Nanobody variants against a bacterial polymerase beta nucleotidyltransferase domain

The surface covered by the binder spans helices, a stretch of strand and nearby loops of a bacterial polymerase beta nucleotidyltransferase domain-containing protein. The binder is a nanobody with three variable loops, CDR1 to CDR3. All structures and changes in binding described here come from computation, not measurement.

Target sequence: MKGSQAKILEKSRPQTSVLDYSREELVALLREKLAAHPDVVQAFLHGSVAGGRAGAWSDLDLIIVARTAEPFIERARAFFNILEIGIPADILVYTPDEFAAMRALTTGFWKGFRENHIQLV

Starting nanobody: QVQLQESGGGLVQAGGSLRLSCAASGRTFEIYIMGWFRQAPGKEREFVAAVNWIRGTTYYADSVKGRFTISRDNAKNTVFLQMNSLKPEDTAVYYCAGTPPGEKGFSPGDFAYWGKGTQVTVSS

The two are predicted to dock like this:
């Protein structure tokens, strides 16, 4: 009989994780990256990191309110400097009018946002 | 309001192909994930495929993986479902669906916006 098959090793965590930082450190890094964007009116960290329930694989969940003429689908690309932190980010960019409309929605996402977020800008 | 309109359904022989389209209109910034469900007679509505509207990440049900491809045209707020190697068991009404951010699954209850559906019939 041939020897045993080699096992496939699975990653237990990413190389850079939200868990490598305190929330205060993450907020400071995010504010630094957002400072490059003078068109931003407001910005928020939300989701599991803002709520203190982050795991090793958690994304940075960001809502950015900015004055922009770009189509909604294309706006996040301008903020990819945030990805230099080394943690995946889920970036949604709204105009002020769009944000006002979205924050009034009763879905679980917007309810969770209203209940728990950290303002960055 | 978000409105979703499907097109491209029809009758096709087994082994053939169809391309479904779904155009989104209205407050399209409310959509984070957009995708397709289907419902055959006497069965529950089931997930087929989805795409993250912004990042482009795609998801497929096991039953269609390798045969169906979901894609998007951002300029037209449209998603497509290319269905190849069609089988009689793919016969169903296909529904375009969309959801705002924060949905965690691909059950029908996780989606907020629905089209009226388009019939796909695969004959032997």
């Amino acid at each position: 009989m041939k020897g045993s098959q080699a096992k496939i090793l699975e990653k237990s965590r990413p190389q850079t994780s939200v868990l490598d930082y305190s929330r205060e450190e993450l907020v400071a890094l995010l504010r630094e990256k957002l400072a490059a964007h003078p068109d931003v009116v407001q910005a928020f960290l939300h989701g599991s990191v803002a709520g203190g329930r982050a795991g090793a694989w958690s994304d940075l969940d960001l809502i950015i309110v900015a004055r922009t003429a770009e189509p909604f689908i294309e706006r996040a690309r301008a903020f990819f400097n945030i990805l230099e932190i080394g943690i995946p980010a889920d970036i949604l960019v709204y105009t002020p009018d769009e944000f006002a409309a979205m924050r009034a929605l009763t879905t679980g996402f917007w309810k969770g946002f209203r209940e728990n977020h950290i303002q960055l800008v | 309001q978000v409105q979703l309109q499907e097109s491209g359904g029809g009758l096709v022989q087994a082994g053939g192909s169809l391309r479904l389209s779904c155009a989104a209109s209205g407050r399209t910034f409310e959509i984070y994930i957009m995708g397709w469900f289907r419902q055959a007679p006497g069965k529950e509505r089931e997930f087929v495929a989805a795409v993250n509207w912004i990042r482009g990440t795609t998801y497929y049900a096991d039953s269609v993986k390798g045969r169906f491809t979901i894609s998007r045209d951002n300029a037209k707020n449209t998603v497509f479902l290319q269905m190849n190697s069609l089988k009689p068991e793919d016969t169903a009404v296909y529904y375009c669906a969309g959801t705002p951010p924060g949905e965690k699954g691909f059950s029908p209850g996780d989606f907020a916006y629905w089209g009226k559906g388009t019939q796909v019939t695969v004959s032997s």

Residues are numbered sequentially along each chain, not by an antibody scheme. Each mutant is built on and compared with the reference, the best design so far. The first reference is the starting nanobody, which cannot be placed reliably on the target.

Mutant 1. With F29I in CDR1, computed binding goes down. The replacement trades an aromatic ring for a smaller, branched side chain, but neither version settles into a reliable pose, so contacts offer no explanation.

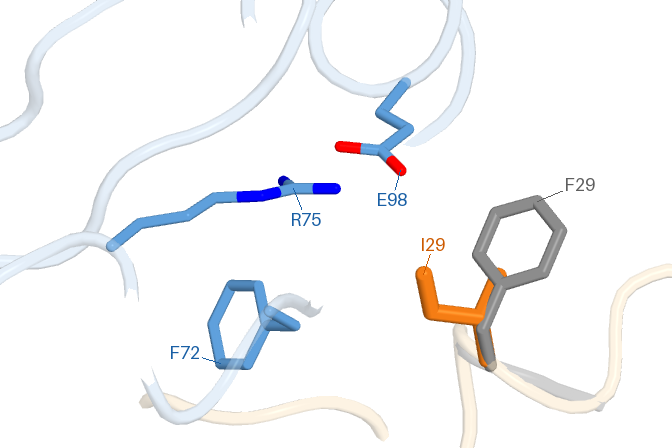
F29I near target F72, R75 and E98, with the old binder overlaid on the new pose; the old side chain is gray, the new one orange and target residues blue. Dashes in these pictures mark polar contacts in a single prediction; the description keeps to bonds found in a majority of the models.

Mutant 2. K104R in CDR3 leaves computed binding about the same. The positive charge is conserved, and the nanobody's placement remains uncertain.

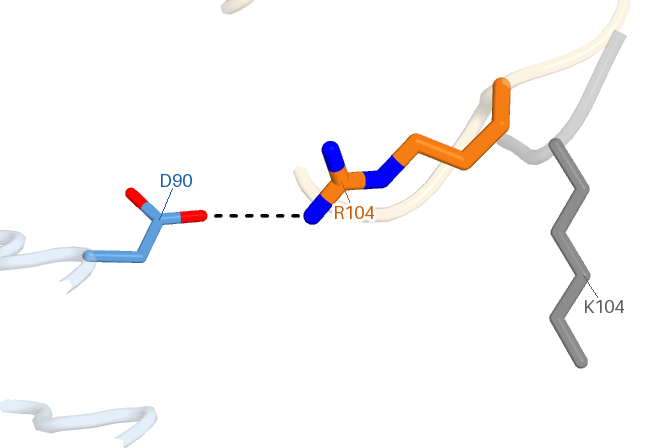
K104R near target D90.

Mutant 3. F29G, in CDR1, is predicted to bind more weakly. Glycine removes the side chain and can loosen a loop, though with no dependable pose the cause stays open. The starting nanobody remains the reference.

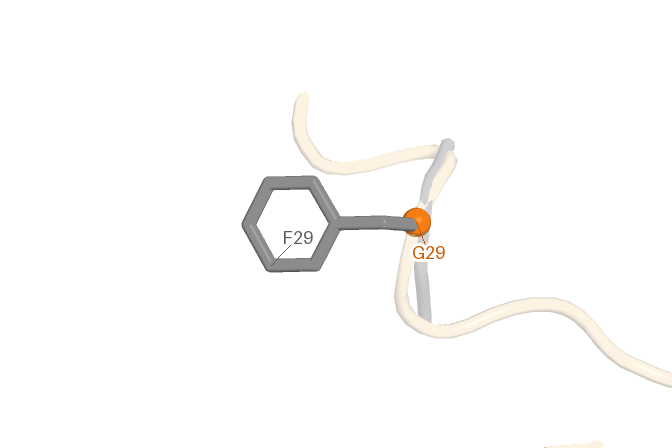
F29G, with the old binder overlaid on the new pose and no target residue close enough to draw.

Mutant 4. P100L in CDR3 sends computed binding sharply up. A credible pose now appears, in which the leucine only grazes target L105 and T107. Such light contact hardly explains the gain; replacing a rigid proline may also let CDR3 take a more suitable shape. This mutant becomes the reference.

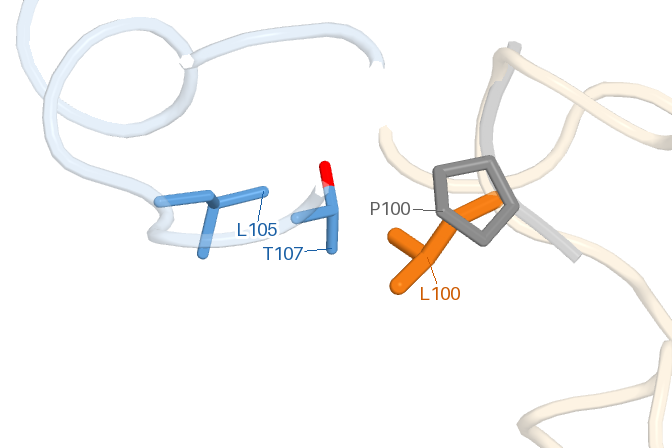
P100L beside target L105 and T107.

Mutant 5. The CDR1 pair F29L and E30D scores far below the reference. Binder F29 had rested against target F72, Y94, E98 and M102, and binder E30 against M102. With both side chains smaller, the pose is no longer reliable. Lost packing is a plausible cause, but neither replacement can be blamed individually.

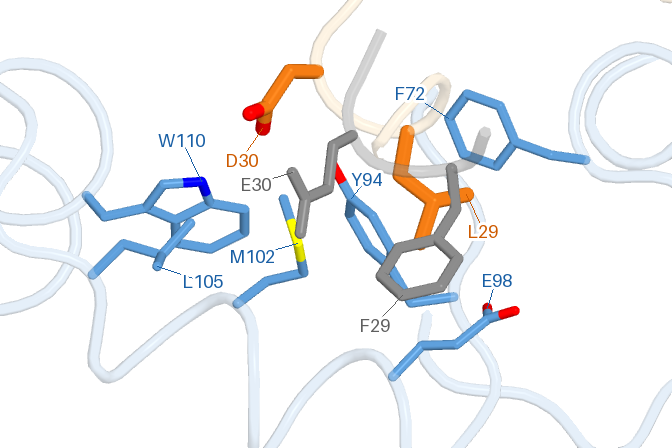
F29L and E30D with target F72, Y94, E98, M102, L105 and W110.

Mutant 6. Computed binding goes up with E103D in CDR3. The replacement shortens an acidic side chain, and neither form touches the target consistently, so contacts do not account for the gain. D103 is carried forward.

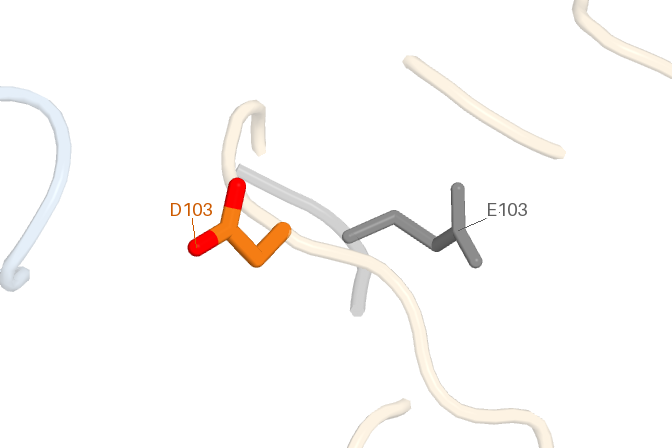
E103D, with no target residue close enough to draw.

Mutant 7. F29L, E30D and Y32V together, all in CDR1, are predicted to bind more tightly, and all are kept. The pose shifts. Binder L29 retains the packing on target F72, E98 and M102 and makes a backbone hydrogen bond to Y94. Binder D30 still meets target M102, but also reaches L105 and hydrogen-bonds to W110. Binder Y32 had hydrogen-bonded to target D90 and lain against D90 and L92, whereas V32 sits against F72.

Elsewhere, binder R27 settles onto target M102 and L105, and binder R55 forms a salt bridge with D90. Binder W53 and I54 leave target F72, and binder N74 loses its hydrogen bond to target E74. Removing the bulky tyrosine may allow this new seating. However, the comparison with mutant 5 does not isolate Y32V, because D103 is now present too.

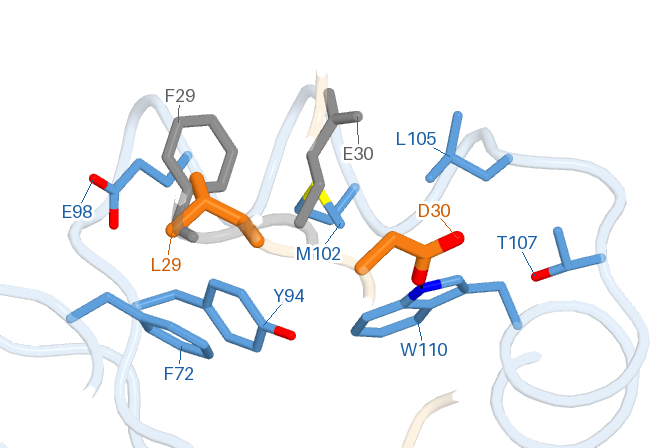
F29L and E30D with target F72, Y94, E98, M102, L105, T107 and W110.

Mutant 8. K104R, in CDR3, scores about level with the reference. The lysine has no persistent partner in this model, and the arginine merely brushes target F109, apparently too little to matter. Lysine stays.

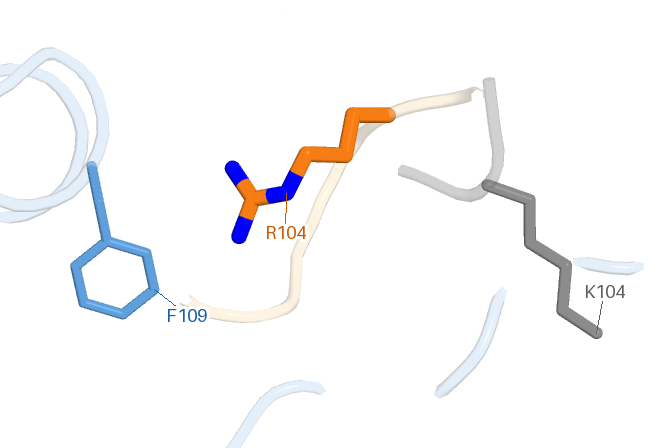
K104R near target F109, with the old binder overlaid on the new pose.

Mutant 9. The CDR3 replacements G105R and G109S raise computed binding, giving a new reference. Neither position holds a lasting contact before or after, and binder W53 loses its packing on target I73. The contacts therefore do not explain the result. Replacing flexible glycines might steady the loop, but the two effects cannot be separated.

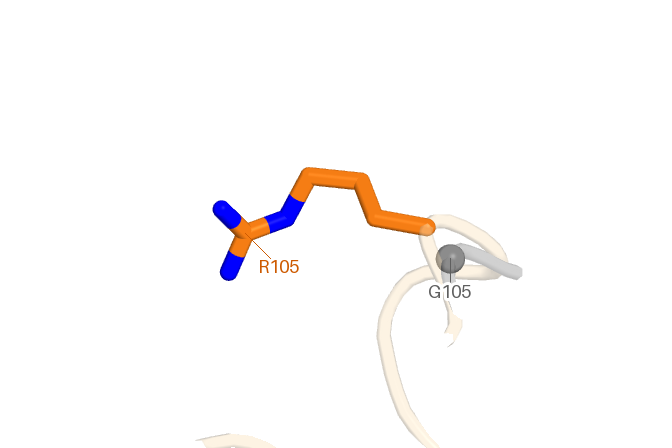
G105R, with no target residue close enough to draw.

Mutant 10. K104R in CDR3 makes no appreciable difference to computed binding. In the current reference, binder K104 forms salt bridges with target D59 and D90, and arginine preserves them. Either positive side chain seems to suit this acidic patch, and K104 is retained.

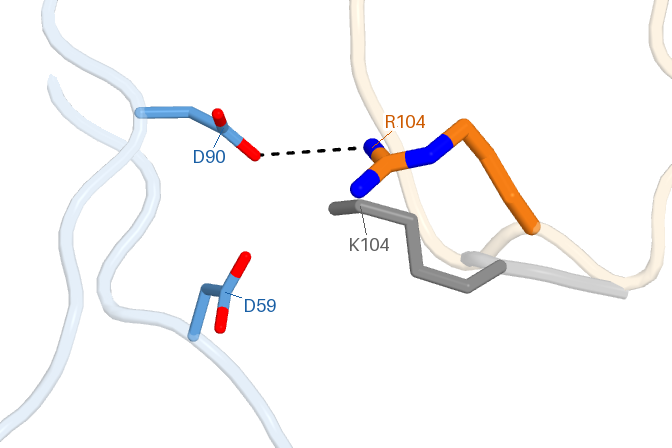
K104R with target D59 and D90.

Mutant 11. With R27S and I31L in CDR1 and L100F in CDR3, the nanobody is predicted to bind much more weakly. Binder S27 lacks the arginine's packing on target M102 and L105, and L31 loses the isoleucine's faint touch on F72. Binder L100 had nestled against target L92, F109 and W110; the larger F100 keeps the aromatic partners but exchanges L92 for M102. Binder A112 also leaves target T107.

New packing of binder L29, V32 and W53 on target Y94, L92 and I73, respectively, does not compensate. The shorter residue 27 and the bulkier residue 100 are both possible causes.

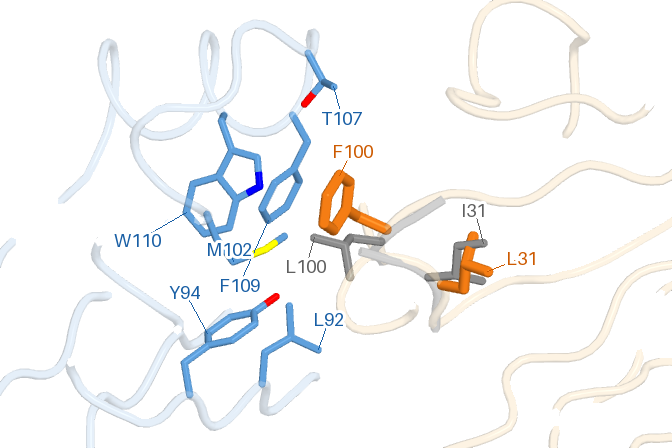
L100F and I31L with target L92, Y94, M102, T107, F109 and W110.

Mutant 12. Computed binding is essentially unchanged by S107T in CDR3. Neither small polar residue stays in contact with the target, so the added methyl group probably has little to act on. The reference stands.

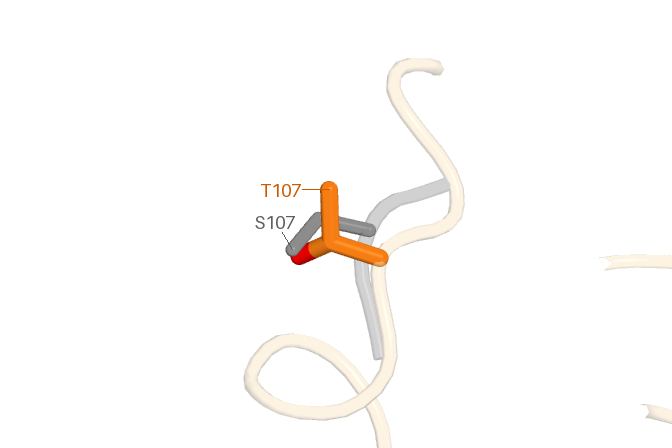
S107T, with no target residue close enough to draw.

Mutant 13. I54F in CDR2 scores far below the reference. Binder I54 packs on target I73, while the phenylalanine reaches both I73 and F72. Meanwhile, binder R27 loses target L105. The ring may wedge against this helix and disturb the fit elsewhere, so touching more of the target need not help.

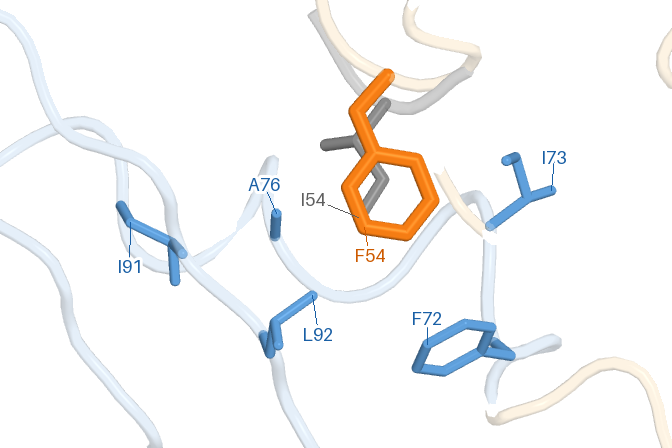
I54F with target F72, I73, A76, I91 and L92.

Mutant 14. Computed binding goes down with P101G in CDR3. The proline lies against D90 and L92 on the target's strand, whereas glycine only skims target F109. The replacement probably costs both packing and loop rigidity.

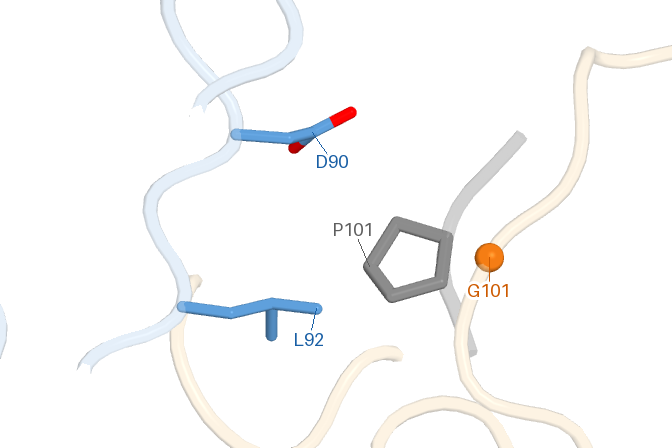
P101G with target D90 and L92.

Mutant 15. R27A in CDR1, combined with D103E and Y113V in CDR3, lowers computed binding steeply. Binder A27 gives up target M102 and L105, and V113 loses the tyrosine's packing on T107. Binder residue 103 trades a glancing contact with target S48 for one with R53.

Binder D30 also loses target L105 and its hydrogen bond to W110, and binder A112 leaves T107, although binder W53 regains target I73. As in mutant 11, shortening R27 accompanies a large drop, but neither mutant tests it alone.

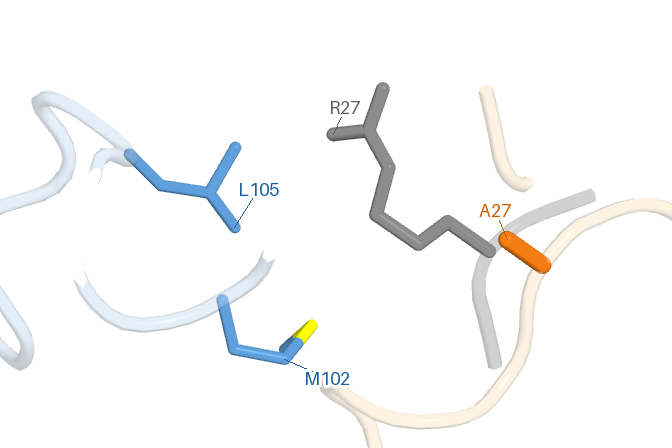
R27A with target M102 and L105.

The best design overall is mutant 9, carrying F29L, E30D, Y32V, P100L, E103D, G105R and G109S. It has a confidently modelled interface and is predicted to bind far more tightly than the starting nanobody.

Final nanobody: QVQLQESGGGLVQAGGSLRLSCAASGRTLDIVIMGWFRQAPGKEREFVAAVNWIRGTTYYADSVKGRFTISRDNAKNTVFLQMNSLKPEDTAVYYCAGTLPGDKRFSPSDFAYWGKGTQVTVSS

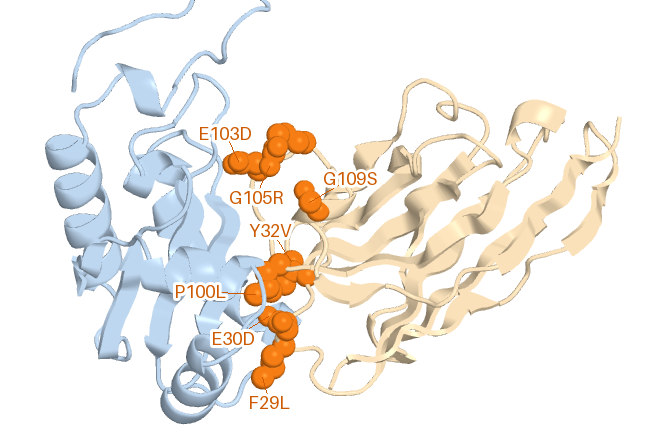
The final complex, with the target pale blue, the binder pale orange and side chains that differ from the start as orange spheres.

On this target, the predictions favor moderately sized nonpolar side chains against the hydrophobic surface. Binder L100 meets target L92, F109 and W110, binder P101 covers D90 and L92, binder L29 and V32 meet F72, and binder I54 meets I73. At the edge, the long binder R27 lies over target M102 and L105, while binder A112 and Y113 rest on T107.

The favored polar contacts are positive side chains at binder 55 and 104 facing target D59 and D90, with lysine or arginine equally suitable at 104. Hydrogen bonds link binder N52 to target D90, D30 to W110, and the L29 backbone to Y94. Aspartate is also preferred at binder 103, as is the R105 and S109 pair, without a clear explanation from contacts.

The predictions argue against proline at binder 100, glycine at 101 and phenylalanine at 54. Less certainly, since they appear only in combinations, they disfavor short side chains at 27 and 113 and an aromatic ring at 100. L29 and D30 are favored only in the setting that includes V32 and D103.